# Fitting a nanobody to a DUF7210 protein

The target is a DUF7210 domain-containing protein from Bacillales, and the sequence here may be just one domain of it. The binding site spans several helices and the acidic tail at the end of the chain.

Target sequence: MLRAKHTIRHNNVEYKKGAILDGLKESEAERLVRLKSAEYVISPEEEMKKQRVAEDVKIIPPDEFEELRSALDELYNAEELKRVAKEVGVDLTGLTKKEPIIEAIIKQGKADLLLEDDSNE

Starting nanobody: QVQLQESGGGLVQAGGSLRLSCAASRSIRYFHSINWYRQPPGMQRELVATITSRGGTNYADSVKGRFTISRDRARNTVYLQMNSLKPEDTGVYYCNAIFKHRLLPEPKDYWGQGTQVTVSS

The two are predicted to dock like this:
Amino acid sequence: MLRAKHTIRHNNVEYKKGAILDGLKESEAERLVRLKSAEYVISPEEEMKKQRVAEDVKIIPPDEFEELRSALDELYNAEELKRVAKEVGVDLTGLTKKEPIIEAIIKQGKADLLLEDDSNE
Amino acid sequence: QVQLQESGGGLVQAGGSLRLSCAASRSIRYFHSINWYRQPPGMQRELVATITSRGGTNYADSVKGRFTISRDRARNTVYLQMNSLKPEDTGVYYCNAIFKHRLLPEPKDYWGQGTQVTVSS
């Protein structure tokens, strides 16, 4: 499965940049790639999976992670964390204990929503 | 658990000064307010001074102009500077912190163990 890198005419069909060429013989596919007119692509499902993993991964410095973990642990009990985490959109699937729930809140980028004081209210 | 530790109490002559300290855990930045209370001998506990997360301060009428509350966020410490002390200022001084958040039904209170201040005539 190929993606056109620019406008291609192949077998009386016009493919614009970014269009998918499927059903090509191997020799035809190799020629288009050799000419830099198309490129091999991973499946859309594989590409979306890689993009989802990259978007879900948040790098948090160890010192910042421990500060957030300690604050959530000190300020909330387990039942409160379950409730407030769901209200701010944290995925708690399969999690029942306090420490994994705290880690999920931090890794999903929601800790600030639970820790920042809205003194205007 | 949030921990508050008072220090700086002691015996002082009337007209003297003391500086109380309240050392808090790493959670001081998340509190809505940090307060000083005092309990005179045989009397109920009364509010003396308040500092809010935004730095606003408030004082009991009996201490205005003599006491100053301040905060050092880098040291997670709140201070009460007490000048022109009177025998009526004698009592146990307590540090209190309030955690408040829109997702919690009620605020949470945290208390230190207290430090004795005795002002002799």
């Amino acid at each position: 499965m190929l993606r056109a890198k620019h406008t291609i005419r192949h077998n009386n069909v016009e493919y614009k940049k970014g269009a998918i060429l499927d059903g090509l013989k191997e020799s035809e596919a190799e020629r288009l790639v050799r000419l830099k007119s198309a490129e091999y692509v991973i499946s859309p499902e594989e590409e979306m999976k890689k993009q989802r993993v990259a978007e879900d991964v948040k790098i948090i410095p160890p010192d910042e992670f421990e500060e957030l973990r300690s604050a959530l642990d000190e300020l909330y009990n387990a039942e409160e964390l379950k409730r407030v985490a769901k209200e701010v959109g944290v995925d708690l699937t399969g999690l029942t204990k306090k420490e994994p729930i705290i880690e999920a809140i931090i890794k999903q980028g929601k800790a600030d929503l639970l820790l920042e004081d809205d003194s205007n209210e | 658990q949030v921990q508050l530790q008072e220090s700086g109490g002691g015996l002082v002559q009337a007209g003297g000064s003391l500086r109380l300290s309240c050392a808090a855990s790493r959670s001081i930045r998340y509190f809505h307010s940090i307060n000083w209370y005092r309990q005179p001998p045989g009397m109920q506990r009364e509010l003396v001074a308040t500092i809010t997360s935004r730095g606003g301060t408030n004082y009991a009428d009996s201490v205005k102009g003599r006491f100053t509350i301040s905060r050092d966020r880098a040291r997670n410490t709140v201070y009460l500077q007490m000048n022109s002390l009177k025998p009526e200022d004698t009592g146990v001084y307590y540090c209190n912190a309030i955690f408040k958040h829109r997702l919690l039904p009620e605020p949470k209170d945290y208390w230190g163990q207290g430090t004795q201040v005795t002002v002799s005539s």

Residues are numbered sequentially along each chain, with no antibody numbering scheme. All structures and binding effects here are computed, not measured.

At the start, the binder's CDR1 loop meets the target helix carrying Glu67, Ala71, Glu74 and Leu75. CDR2 reaches Ser119 in the target's tail, while CDR3 lies against its Leu75, Tyr76, Glu80, Val84 and Leu114. Each variant is made from, and compared with, the best design so far, called the working design.

## CDR3 against the helices

Binding after Leu103Trp is predicted to be about the same. The binder's leucine rests on the target's Val84 and makes a backbone hydrogen bond to Arg83. Tryptophan gives up that bond but also covers the target's Glu87, Val88 and Leu113. The wider coverage brings no clear benefit, so leucine stays.

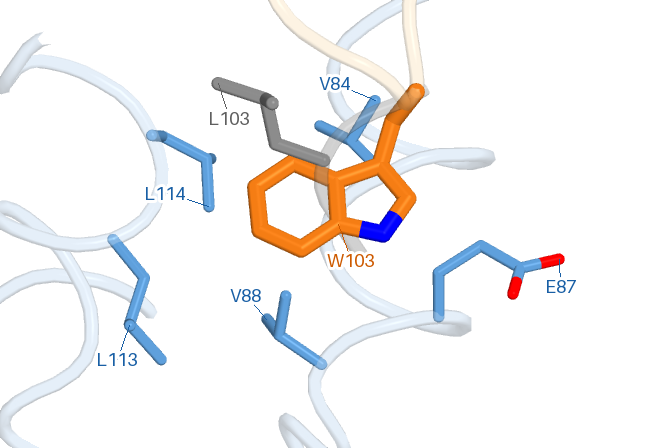
Leu103Trp, with the old side chain in gray, the new one in orange, and the target's Val84, Glu87, Val88 and Leu113 in blue. Dashes in these pictures mark polar contacts in a single prediction; some don't hold up in repeat predictions, and the text doesn't count them.

The Phe99Arg variant is modelled as a poorer binder and is dropped. Phenylalanine lies against the target's Leu75 and Tyr76. Arginine still touches Leu75, and hydrogen bonds to Tyr76 and the backbone of Leu114 and Leu115. Those bonds probably fail to repay the cost of moving a polar group out of water and into an oily patch.

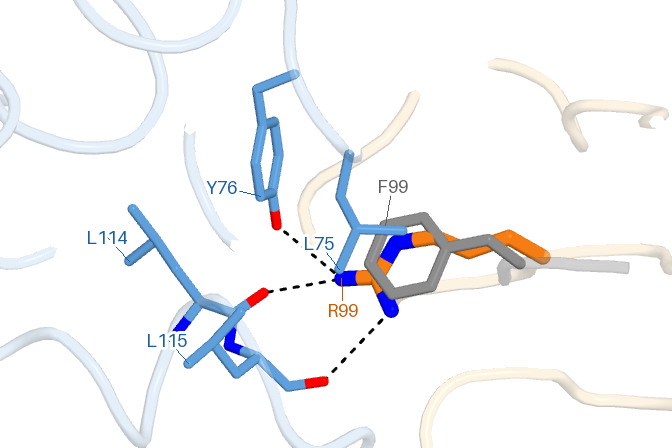
Phe99Arg beside the target's Leu75, Tyr76, Leu114 and Leu115.

## CDR1 and CDR3 together

With Tyr30Ile, Phe31His and His101Gly, the binder is expected to bind far more loosely. Its Tyr30 had hydrogen bonded to the target's Glu67 and nestled against Ala71, Leu75 and Leu115, while its Phe31 only grazed Leu75. Its His101 had engaged the target's Leu114 and the Leu113 backbone. The variant cannot be placed reliably on the target, so the cause is unresolved, and none of the edits is kept.

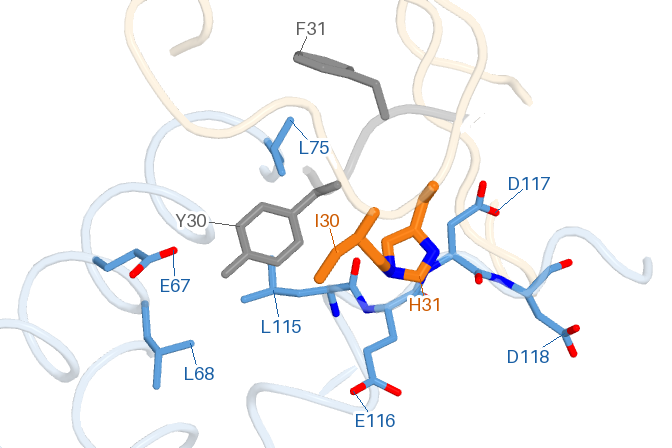
Tyr30Ile and Phe31His, with the variant laid onto the earlier design's pose, near the target's Glu67, Leu75 and Leu115.

Combining Ser27Lys, Tyr30Asp and Leu103Tyr greatly weakens the predicted association, and this set is also discarded. It replaces the serine that hydrogen bonds to the target's Glu74 and puts an acid where tyrosine met Glu67. Charge repulsion is plausible, but again there is no trustworthy binding geometry. Both triple variants remove the binder's Tyr30, which hints at its importance without isolating it.

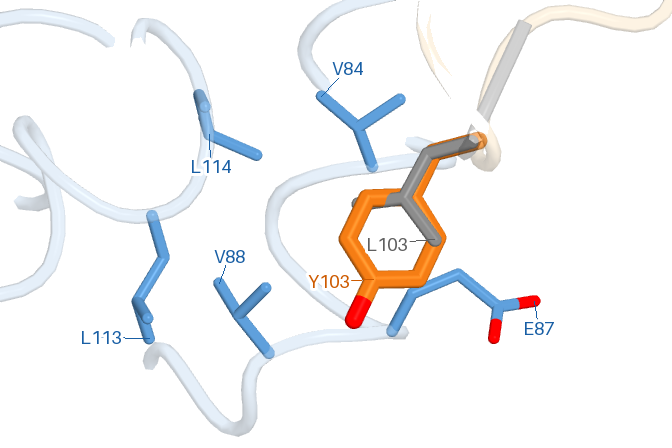
Leu103Tyr near the target's Val84, Glu87, Val88 and Leu113.

## From the target's tail to Tyr76 and Glu80

His101Lys is predicted to enhance affinity. Histidine touches the target's Leu114 and hydrogen bonds to the Leu113 backbone. Lysine runs along Leu114 and Leu115 and bonds to the backbone of Leu115 and Glu116. Its hydrocarbon stem and charged tip seem suited to a spot where leucines give way to an acidic tail. Elsewhere, the binder's Arg26 gains a salt bridge to the target's Glu67. Lys101 joins the working design.

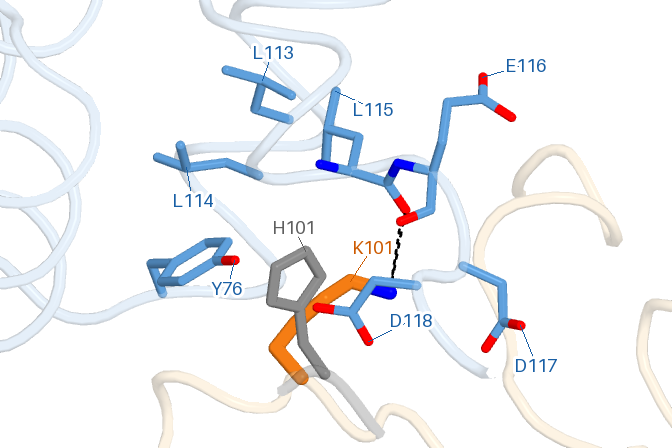
His101Lys beside the target's Leu113, Leu114, Leu115 and Glu116.

Arg54Asn, Leu104Met and Pro105Glu together render the modelled binder far less potent. Arginine had held the target's Ser119 and Asn120, whereas asparagine scarcely reaches Asn120. Methionine keeps leucine's contacts with the target's Tyr76 and Glu80 and adds Arg83 and Val84. Glutamate finds no steady partner where proline brushed Arg83. Extra negative charge may be unwelcome on this acidic surface, but no edit can be singled out, and all are dropped.

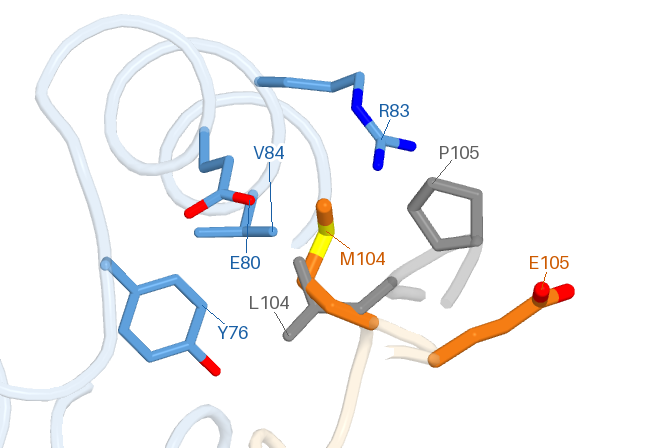
Leu104Met and Pro105Glu with the target's Tyr76, Glu80, Arg83 and Val84.

Predicted binding after Leu104Tyr is much weaker. Leucine sits against the target's Tyr76 and Glu80, while tyrosine leaves Tyr76 and lies on Glu80 and Val84. The whole binder shifts, and its Arg26 loses the salt bridge to the target's Glu67. The larger ring may not fit where leucine does, so Leu104 remains.

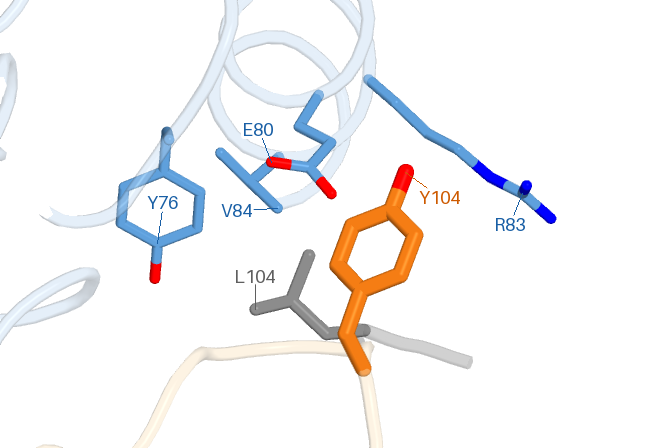
Leu104Tyr with the target's Tyr76, Glu80, Arg83 and Val84.

The variant carrying Arg29Phe, His32Asn and Lys101Gly behaves as a severely compromised binder in the predictions. Phenylalanine loses arginine's salt bridge to the target's Glu116, and glycine gives up lysine's hold on Leu114, Leu115 and Glu116. Asparagine sits closer to the target's Asp117 than histidine did, and the binder changes position. Removing positive charges beside the acidic tail is a plausible shared cause. The working design is unchanged.

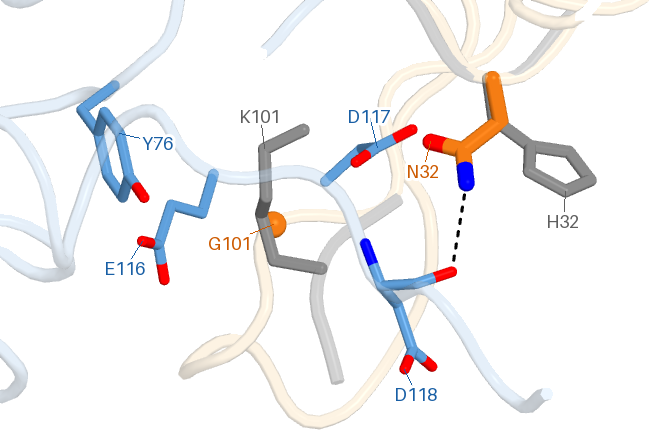
Lys101Gly and His32Asn, with the old binder laid onto the new pose, near the target's Tyr76, Glu116, Asp117 and Asp118.

After Lys101Leu, the binder is expected to bind more tightly. Leucine gives up lysine's hydrogen bonds to the target backbone and its Leu114 contact, but keeps Leu115 and picks up Tyr76. Burying nonpolar surface apparently more than covers the loss in this setting. Leu101 is carried forward.

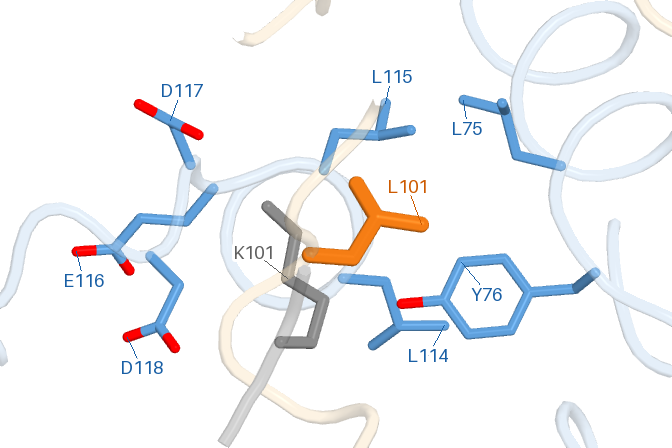
Lys101Leu among the target's Tyr76, Leu114, Leu115 and Glu116.

## CDR1 along the Glu67 helix

Arg26Tyr, Ser53Lys and Phe99Ile sharply weaken the computed association and are not kept. Tyrosine trades arginine's salt bridges with the target's Asp63 and Glu67 for contacts with Ser70, Ala71 and Glu74. Lysine forms a salt bridge to the target's Asp117, which serine hardly reached, and isoleucine touches Leu75 as phenylalanine did. Meanwhile, the binder's Ser25 and Ser27 lose their hydrogen bonds to the target's Glu74. These mixed changes do not readily explain so large a drop.

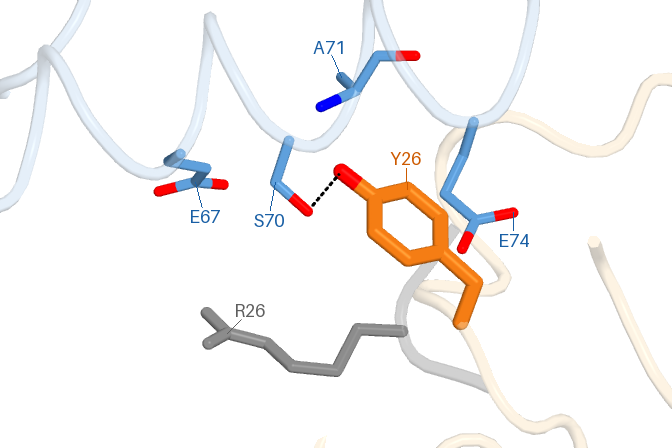
Arg26Tyr, with the old binder laid onto the new pose, beside the target's Glu67, Ser70, Ala71 and Glu74.

Arg26Ile is predicted to leave affinity about where it was. The salt bridges to the target's Asp63 and Glu67 disappear, and isoleucine settles against Ser70, Ala71, Glu74 and Leu75. Packing seems a roughly even exchange for charge pairing here, and the working design keeps Arg26.

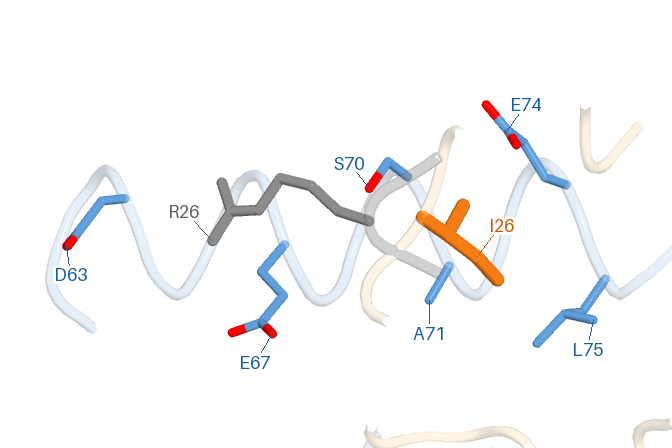
Arg26Ile with the target's Asp63, Glu67, Ser70, Ala71, Glu74 and Leu75.

Together, Arg26Ile, Ser27Leu and Leu101Lys make the modelled binder more potent. Isoleucine again exchanges salt bridges for the target's Ala71, Glu74 and Leu75. Leucine leans on the target's Glu67, whereas serine had faced Ala71 and Glu74. Lysine leaves the target's Tyr76 and Leu115 to touch Leu114, bond to the Leu113 and Glu116 backbone, and form a salt bridge with Asp118. The binder's Arg29 also switches its salt bridge from the target's Glu67 to Glu116.

All three edits enter the working design. Arg26Ile alone was neutral, and leucine previously beat lysine at position 101, so the gain may come from Leu27 or from the way the edits fit together.

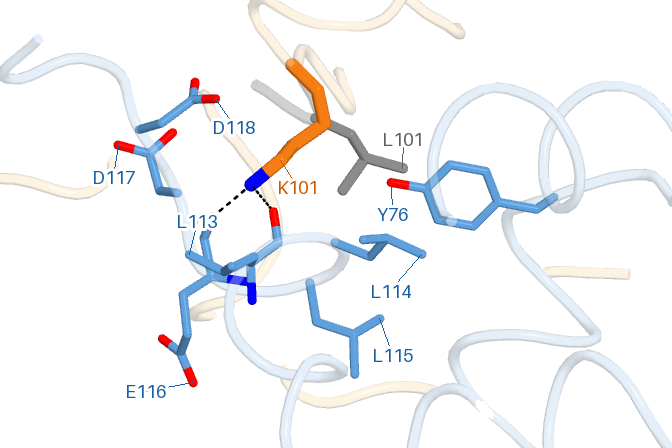
Leu101Lys among the target's Tyr76, Leu113, Leu114, Glu116 and Asp118.

## The patch around the target's Val84

Binding after Ile26Arg, Leu27Ser and Leu103Tyr is predicted to be far weaker, and the set is dropped. Of isoleucine's target contacts, arginine retains only Glu74, and serine hardly reaches Glu67. Tyrosine extends leucine's footprint from the target's Val84 and Glu87 to Val88 and Leu113. Lost CDR1 packing is a reasonable suspect, though the tyrosine may contribute.

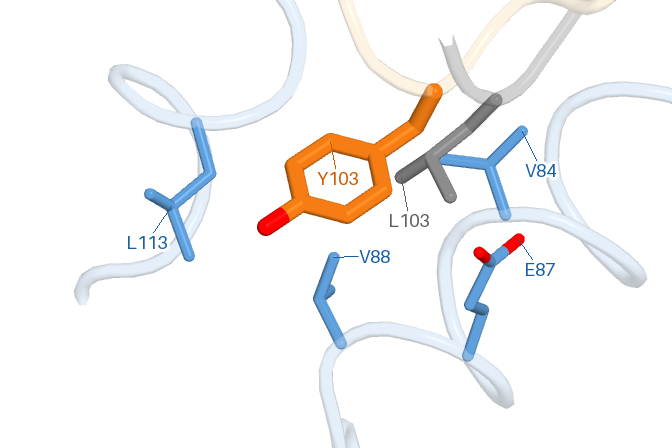
Leu103Tyr against the target's Val84, Glu87, Val88 and Leu113.

The Leu103Ile variant is modelled as roughly equivalent to the working design. Isoleucine stays on the target's Val84, lets go of Glu87 and makes a backbone hydrogen bond to Arg83. Either branched side chain appears adequate, and leucine is retained.

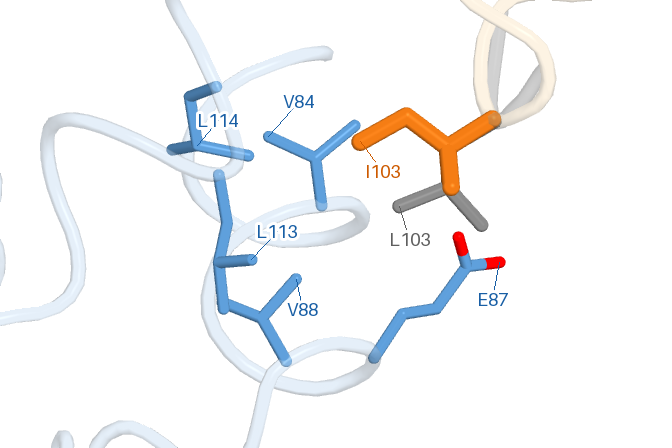
Leu103Ile near the target's Val84, Glu87, Val88 and Leu114.

After Leu103Phe, the binder is expected to bind much as before. The ring keeps the target's Val84 and exchanges Glu87 for Tyr76 and Leu114, while its backbone bonds to Arg83. Every single edit tried here preserves the Val84 contact, suggesting that covering it matters more than exact shape. Leu103 stays.

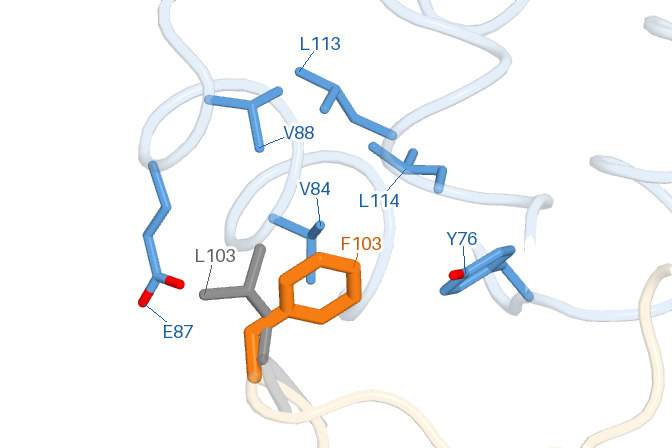
Leu103Phe near the target's Tyr76, Val84, Glu87 and Leu114.

## Around the target's Leu75

Ile26Ser, Leu27Tyr and Tyr30His greatly weaken the predicted association. Serine only skims the target's Ala71, Glu74 and Leu75, which isoleucine had covered, while the new tyrosine takes over leucine's contact with Glu67. Histidine meets the target's Leu75 and Leu115 but lacks the old tyrosine's hydrogen bond to Glu67 and its contacts with Ala71 and Glu116. CDR1 probably loses grip at several points, and none of these edits is kept.

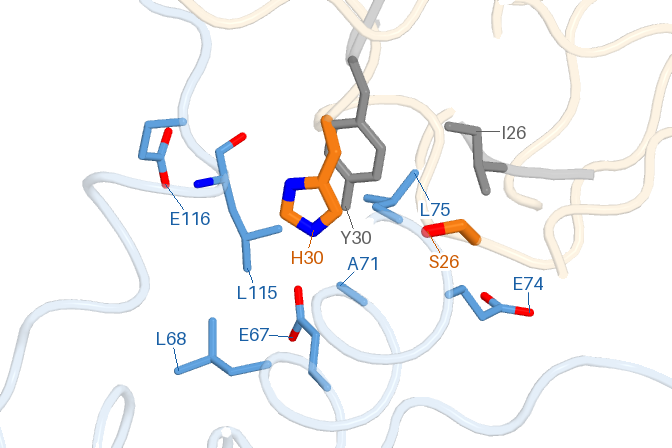
Tyr30His and Ile26Ser with the target's Glu67, Ala71, Glu74, Leu75 and Leu115.

Leu27Asn, Lys101Leu and Tyr110Asp are together predicted to reduce affinity, and are set aside. Asparagine stays on the target's Glu67 and adds a hydrogen bond. Leucine swaps lysine's polar links, including the Asp118 salt bridge, for the target's Leu75, Tyr76 and Leu115. Aspartate loses tyrosine's contact with Leu75 and brings negative charge toward an acidic site. Leu101 helped earlier, so the cost may lie with its companions or the changed setting.

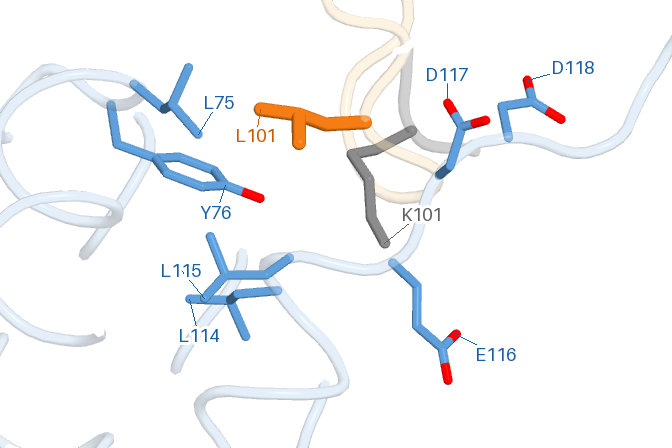
Lys101Leu among the target's Leu75, Tyr76, Leu115 and Asp118.

Phe99Asn leaves the modelled binder far less potent. Asparagine still touches the target's Leu75 and hydrogen bonds to its backbone, but no longer reaches Tyr76. The binder's Arg29 also moves its salt bridge from the target's Glu116 back to Glu67. As with arginine at position 99, hydrogen bonding seems a poor substitute for a nonpolar ring, and Phe99 stays.

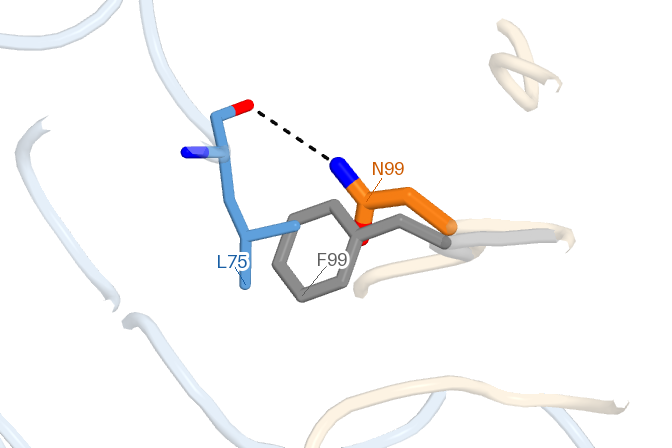
Phe99Asn, with the old binder laid onto the new pose, beside the target's Leu75.

## The whole interface

The best design overall differs from the start by Arg26Ile, Ser27Leu and His101Lys. It is predicted to bind far better than the starting nanobody, and its interface is modelled with confidence.

Final sequence: QVQLQESGGGLVQAGGSLRLSCAASILIRYFHSINWYRQPPGMQRELVATITSRGGTNYADSVKGRFTISRDRARNTVYLQMNSLKPEDTGVYYCNAIFKKRLLPEPKDYWGQGTQVTVSS

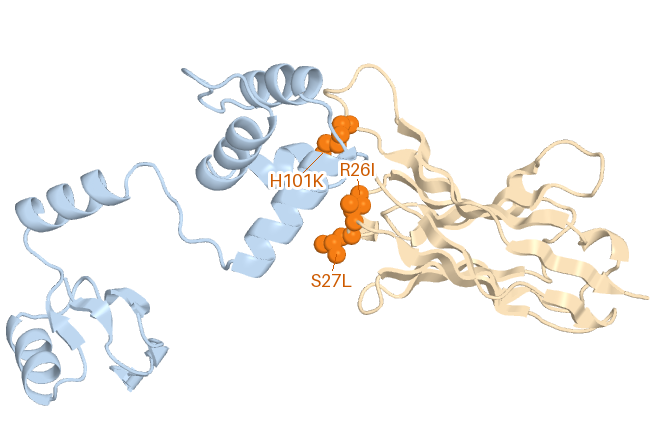
The final complex, with the target in pale blue, the binder in pale orange, and side chains that differ from the start as orange spheres.

The predictions favor a binder that covers the target's Leu75 and Tyr76 with hydrophobic side chains. The clearest evidence is for the binder's Phe99 and Leu104, where every single replacement does harm. In CDR1, they favor nonpolar Ile26 and Leu27 along the target helix, with Tyr30 both packing and hydrogen bonding to the target's Glu67, though that evidence comes from combined edits.

Binder position 101 does best with either leucine, which reaches the target's Tyr76, or lysine, which reaches the acidic tail, and the choice may depend on the rest of the design. Position 103 accepts hydrophobic side chains of several sizes, with no predicted reward for bulk. Around this core, the binder's Arg29, Lys101, Arg102 and Lys108 pair with the target's Glu116, Asp118, Glu121 and Glu80, respectively.

The predictions argue against polar residues at binder position 99 and tyrosine at 104. Less directly, they disfavor glycine at 101, replacing Tyr30, and adding acidic side chains opposite an already acidic surface.